# Side-chain edits in a minibinder against a Parcubacteria UPF0102 protein

The target is the UPF0102 protein UX68_C0028G0016 from the Parcubacteria group. Its site comprises one face of a helix, neighbouring strand residues and loops, including the C-terminal tail. Nothing here is measured in the laboratory: structures and outcomes alike are computed.

Target sequence: MGRRELGNLGECMAREYLERHGYEVLGQNVRLGKHDEIDLIVRQDRVTVFVEVKTRTSDLFGPPEESITRRKRQSIERAIVTYVRRHPEVKQVRFDVVAVFLPPDGTRTLKHFRAVGGSLAFL

Starting binder sequence: PPDYRIIVLRLFLVFNFAKGEGKEDLKAALKRMDKVKDEIEKNAPDNVKEVFRSLRRKVKKAIKEQ

The binder has 66 residues and makes most of its contacts through helix 1, which lies against the target's helix from Arg73 to Arg85 and its tail from Gly117 to Leu123. The binder's helix 3 also reaches the tail, at Phe122. Each trial edits the best design so far, called the baseline, and is compared with it.

1. If the binder undergoes Leu9His, its complex with the target is predicted to form far less readily. Leu9, in helix 1, rests against the target's Val81, Val84 and Leu120, whereas the histidine variant cannot be placed with confidence. A polar ring probably suits this hydrocarbon patch poorly. The baseline keeps leucine.

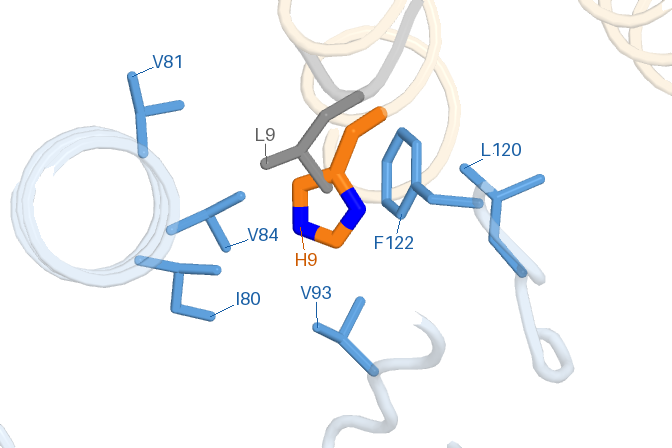
Leu9His near the target's Val81, Val84 and Leu120, with the old side chain gray, the new one orange and target residues blue. In every panel, a dashed line is a polar contact in that particular model; the text goes by what most predictions agree on, which may be fewer bonds.

2. With Leu9Tyr in place, the binder is expected to bind much worse. The leucine's contacts with the target's Val81, Val84 and Leu120 again give way to an uncertain binding arrangement. Tyrosine offers ample nonpolar surface, so its rigid bulk or its hydroxyl may be the difficulty. The edit is discarded.

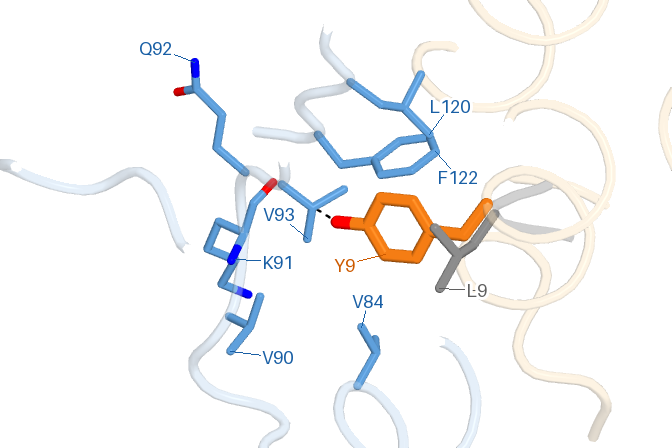
Leu9Tyr with the target's Val84, Val93, Leu120 and Phe122.

3. Modelling Lys19Met together with Val51Ala suggests far better binding. In helix 1, Lys19 only grazes the target's Gly117, while Met19 settles against Val116. In helix 3, Val51 leans on the target's Phe122, while Ala51 just brushes Leu120 and Ala121. The binder's Val8 and Phe12 also gain contacts with the target's Leu120 and Val93, respectively. This trial alone cannot divide the credit, and both edits enter the baseline.

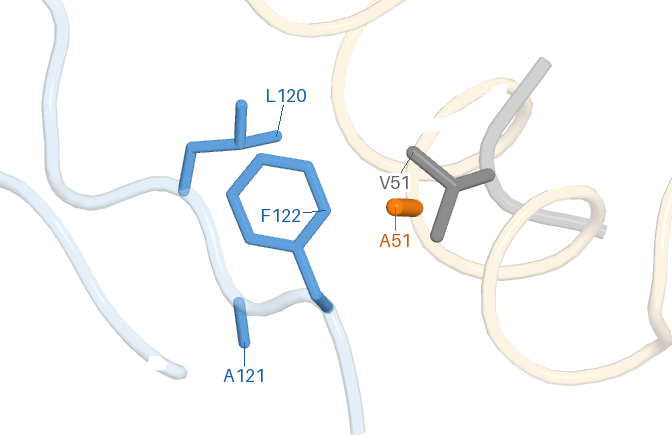
Val51Ala beside the target's Leu120, Ala121 and Phe122.

4. For Phe12Trp, predicted affinity stays about level with the baseline. Phe12, in helix 1, lies between the target's Val93 and the tail segment from Gly118 to Leu120. Tryptophan keeps Val93 and Leu120, reaches the target's Arg94 and Phe95, and hydrogen-bonds to the Gly118 backbone. The larger ring appears to fit, but its new contacts bring no evident advantage, and phenylalanine stays.

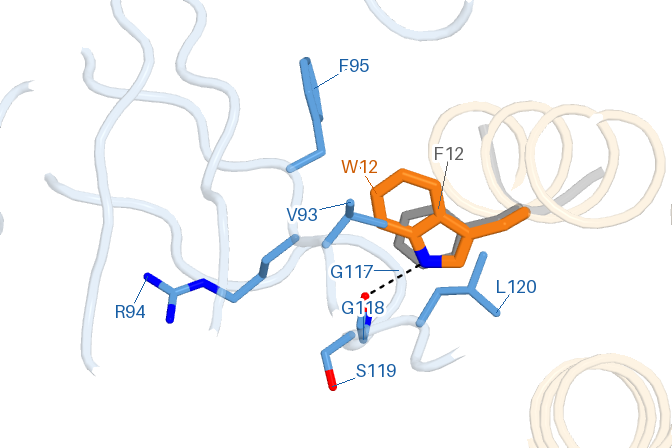
Phe12Trp among the target's Val93, Arg94, Phe95, Gly118 and Leu120.

5. If the binder undergoes Glu21Gln, the complex is predicted to form more readily. Glu21, in helix 1, forms a salt bridge with the target's Arg73 in the starting design but scarcely reaches it in the baseline. Gln21 instead hydrogen-bonds to the backbone of the target's Glu65, and the binder's Val8 and Ala51 gain contact with the target's Phe122. A neutral amide may sit more comfortably than a carboxylate beside this acidic loop. The edit is carried forward.

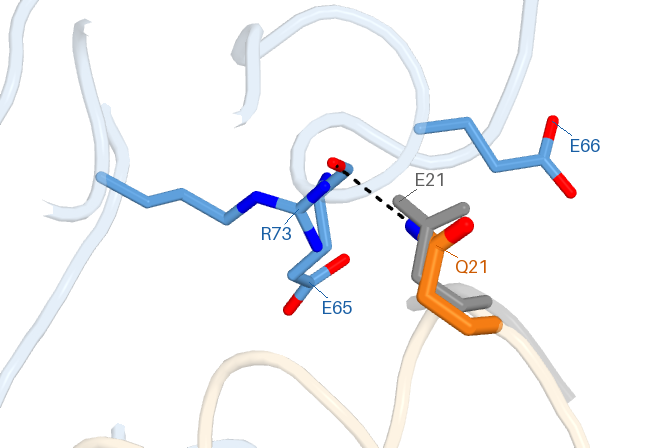
Glu21Gln with the target's Glu65, Glu66 and Arg73.

6. With Met19Lys in place, the binder is expected to bind far worse. The restored lysine meets the target's Gly117 in place of Val116, and the salt bridge between the binder's Arg10 and the target's Glu77 disappears. This reversal isolates one edit of trial 3 and shows that methionine matters, probably because its uncharged side chain can cover the valine. Met19 is retained.

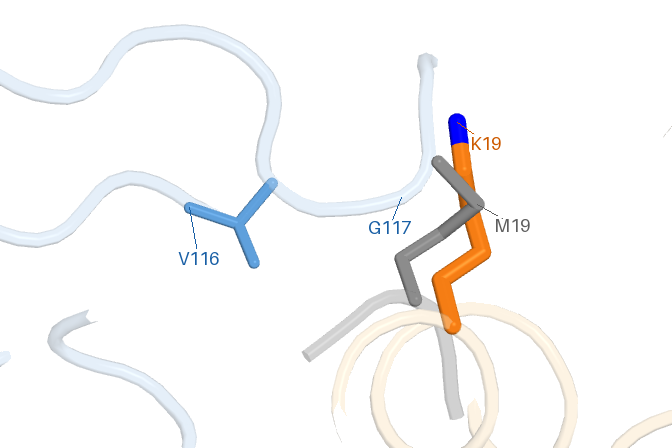
Met19Lys beside the target's Val116 and Gly117.

7. Modelling Leu9Ile suggests essentially unchanged binding. In the current baseline, Leu9 contacts the target's Ile80, Val81, Val84 and Leu120. Isoleucine keeps Val84 and turns toward the target's Phe122. Unlike the two rings, another branched aliphatic side chain seems acceptable here, even with different partners. The baseline remains as it is.

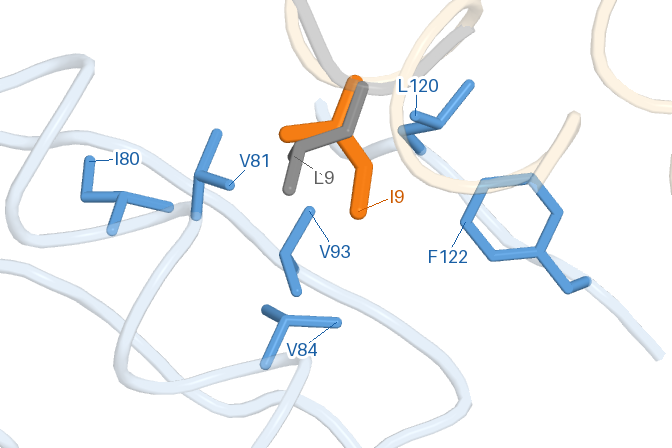
Leu9Ile among the target's Ile80, Val81, Val84, Leu120 and Phe122.

8. For Arg10Glu combined with Met19Thr, predicted affinity falls far below the baseline. Arg10, in helix 1, forms a salt bridge with the target's Glu77 and lies against Val81, although it is near the like-charged Arg85. Glu10 loses the bridge and hardly reaches Val81 or Arg85. The short Thr19 gives up the target's Val116 and only skims Gly117. Either loss could be responsible, and neither edit is kept.

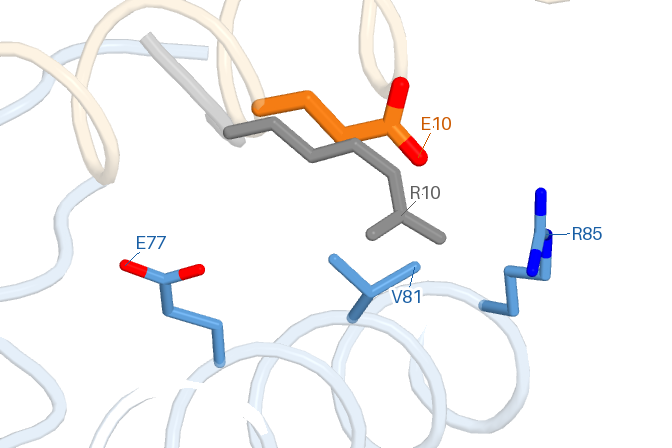
Arg10Glu with the target's Glu77, Val81 and Arg85.

9. If the binder undergoes Ala51Tyr, the complex is predicted to form less readily. Ala51 sits against the target's Phe122, whereas tyrosine contacts Leu120. The binder's Val8 loses the target's Phe122, and its Lys58 loses a hydrogen bond to the target's Ser119 backbone. A bulky side chain may disturb the way the tail lies against helix 3, which a new salt bridge elsewhere does not offset. Alanine stays.

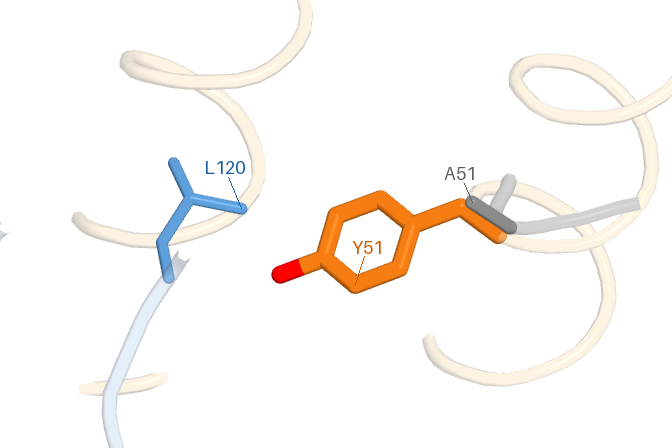
Ala51Tyr near the target's Leu120, with the old binder laid onto the new pose.

10. With Arg10His and Phe17Tyr in place, the binder is expected to bind much worse. His10 retains the target's Val81 but loses the salt bridge to Glu77. Phe17, in helix 1, nestles against the target's Arg73, Ile76 and Phe95, while Tyr17 finds no stable partner, and the binder shifts on the target. The added hydroxyl may be hard to bury, but its effect cannot be separated from the loss of arginine. Both edits are dropped.

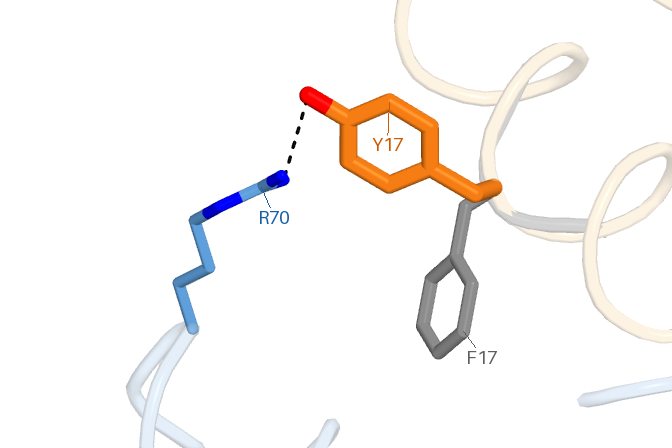
Phe17Tyr near the target's Arg70, with the old binder laid onto the new pose.

11. Modelling Ala51Ser suggests far poorer binding. Alanine's nonpolar contact with the target's Phe122 becomes a hydrogen bond to that residue's backbone. Meanwhile the binder's Arg5 and Val8 both lose the target's Phe122, and Val8 also loses Leu120. Serine is nearly as small as alanine, so the likelier cause is its polarity, which may draw the tail into a less favorable arrangement. The baseline is unchanged.

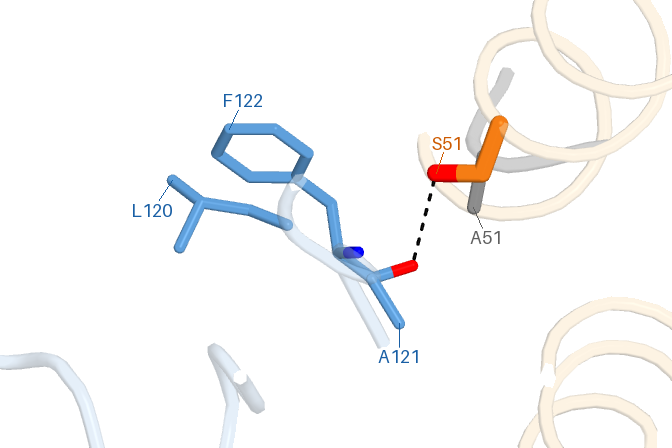
Ala51Ser beside the target's Leu120, Ala121 and Phe122.

12. For Ala51Val, predicted affinity is lower than that of the baseline. Like tyrosine, valine contacts the target's Leu120 instead of Phe122, and the binder's Lys58 again loses its hydrogen bond to the target's Ser119. This reversal isolates the other edit of trial 3, so alanine also contributes. Together, the variants suggest that this position needs to be both small and nonpolar. Ala51 is retained.

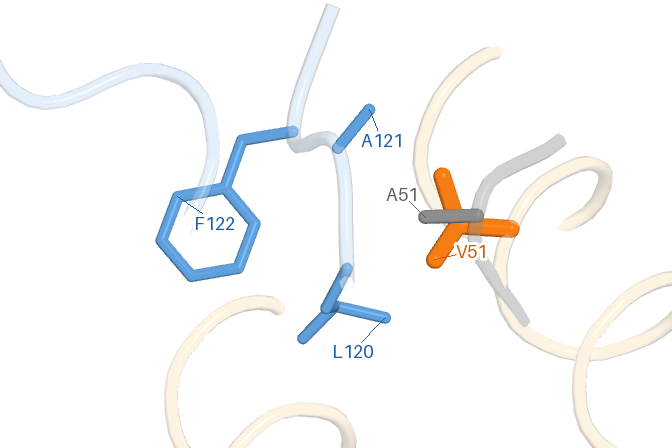
Ala51Val with the target's Leu120, Ala121 and Phe122.

13. If the binder undergoes Leu9Val, the complex is predicted to form about as readily. The shorter valine only lightly touches the leucine's partners on the target, Ile80, Val81, Val84 and Leu120. The binder's Ile6 gains contact with the target's Val84, perhaps compensating. Aliphatic character seems to matter more here than filling the space completely. Leucine remains in the baseline.

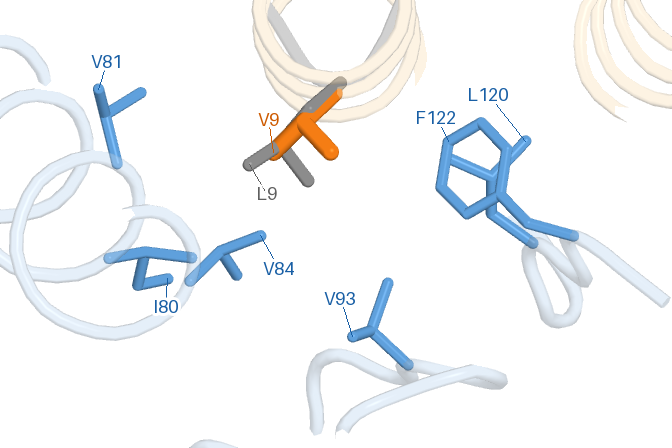
Leu9Val among the target's Ile80, Val81, Val84 and Leu120.

14. With Phe12Met in place, the binder is expected to bind far worse. Methionine leaves the ring's site between the target's Val93 and Gly118 to Leu120, and merely brushes Ala121 and Phe122. The binder shifts, and its Arg5 and Val8 lose contacts with the tail. Hydrophobicity alone appears insufficient, and a flat, rigid ring may be needed to hold the tail in place. The edit is discarded.

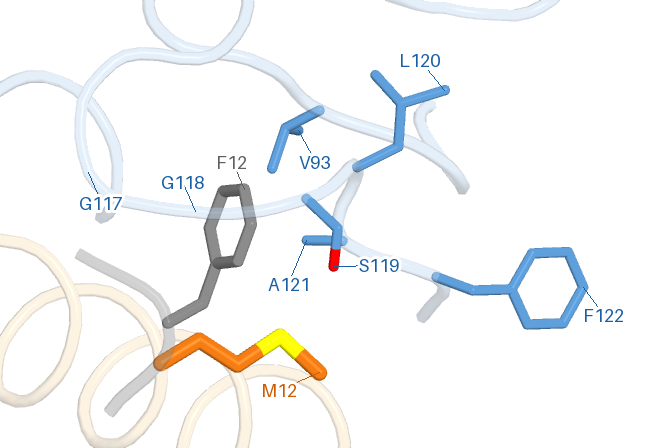
Phe12Met with the target's Val93 and tail residues Gly117 to Phe122.

15. Modelling Phe12Trp on the baseline that now carries Gln21 suggests poorer binding. As in trial 4, tryptophan adds the target's Arg94 and Phe95 and a hydrogen bond to the Gly118 backbone, while giving up Ser119. This time the binder's Leu9 loses the target's Leu120. Slight crowding is possible, but the contacts do not clearly explain why the two trials differ. Phe12 stays.

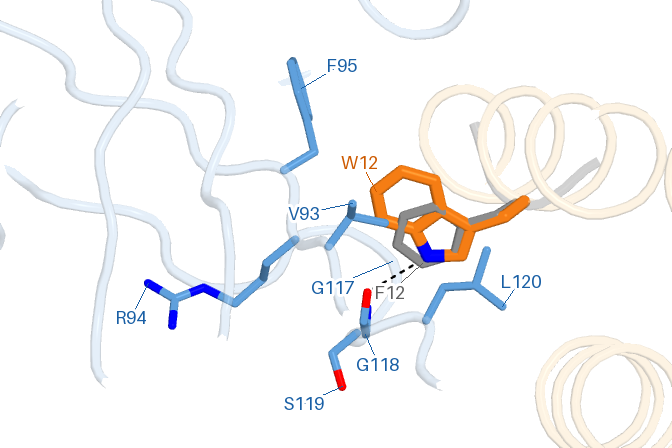
Phe12Trp beside the target's Val93, Arg94, Phe95, Gly118 and Leu120.

16. For Asn16Val, predicted affinity rises above the baseline. Asn16, in helix 1, touches the target's Phe95 and hydrogen-bonds to the Gly117 backbone. Valine forfeits that bond, keeps Phe95 and adds the target's Val116. Covering these nonpolar side chains is plausibly worth more than a hydrogen bond that water could also supply. The edit joins the baseline.

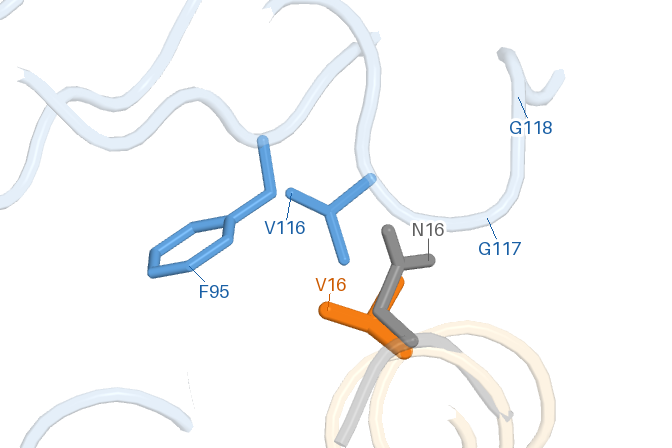
Asn16Val with the target's Phe95, Val116 and Gly117.

The best design overall therefore carries Asn16Val, Lys19Met, Glu21Gln and Val51Ala. It is predicted to bind far better than the starting design, with a confidently modelled interface.

Final binder sequence: PPDYRIIVLRLFLVFVFAMGQGKEDLKAALKRMDKVKDEIEKNAPDNVKEAFRSLRRKVKKAIKEQ

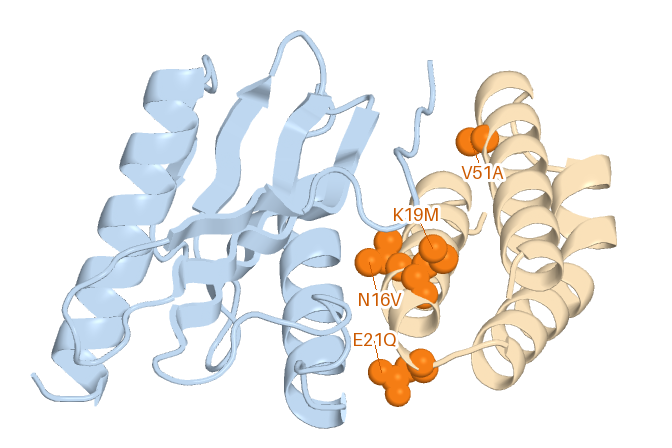
The final complex, with the target pale blue, the binder pale orange and side chains that differ from the start shown as orange spheres.

Against this target, the predictions favor a largely nonpolar face on helix 1. Binder position 9 takes a branched aliphatic side chain against the target's Ile80, Val81, Val84 and Leu120. Position 12 does best with phenylalanine between the target's Val93 and tail, and position 16 favors valine against Phe95 and Val116. Methionine is preferred at position 19 and glutamine at 21, although neither retains a clear target contact in the final model. On helix 3, position 51 favors alanine beside the target's Phe122, with the binder's Asn47 and Lys58 hydrogen-bonding to the tail backbone.

The binder's Arg10, paired with the target's Glu77, and its Phe17, set against Arg73, Ile76 and Phe95, seem worth preserving, though neither is tested alone. The predictions argue against histidine or tyrosine at position 9, methionine at 12, lysine at 19, and bulk or polarity at 51. At positions 16 and 51 alike, they prefer a well-fitting nonpolar side chain to one that hydrogen-bonds to the target's tail.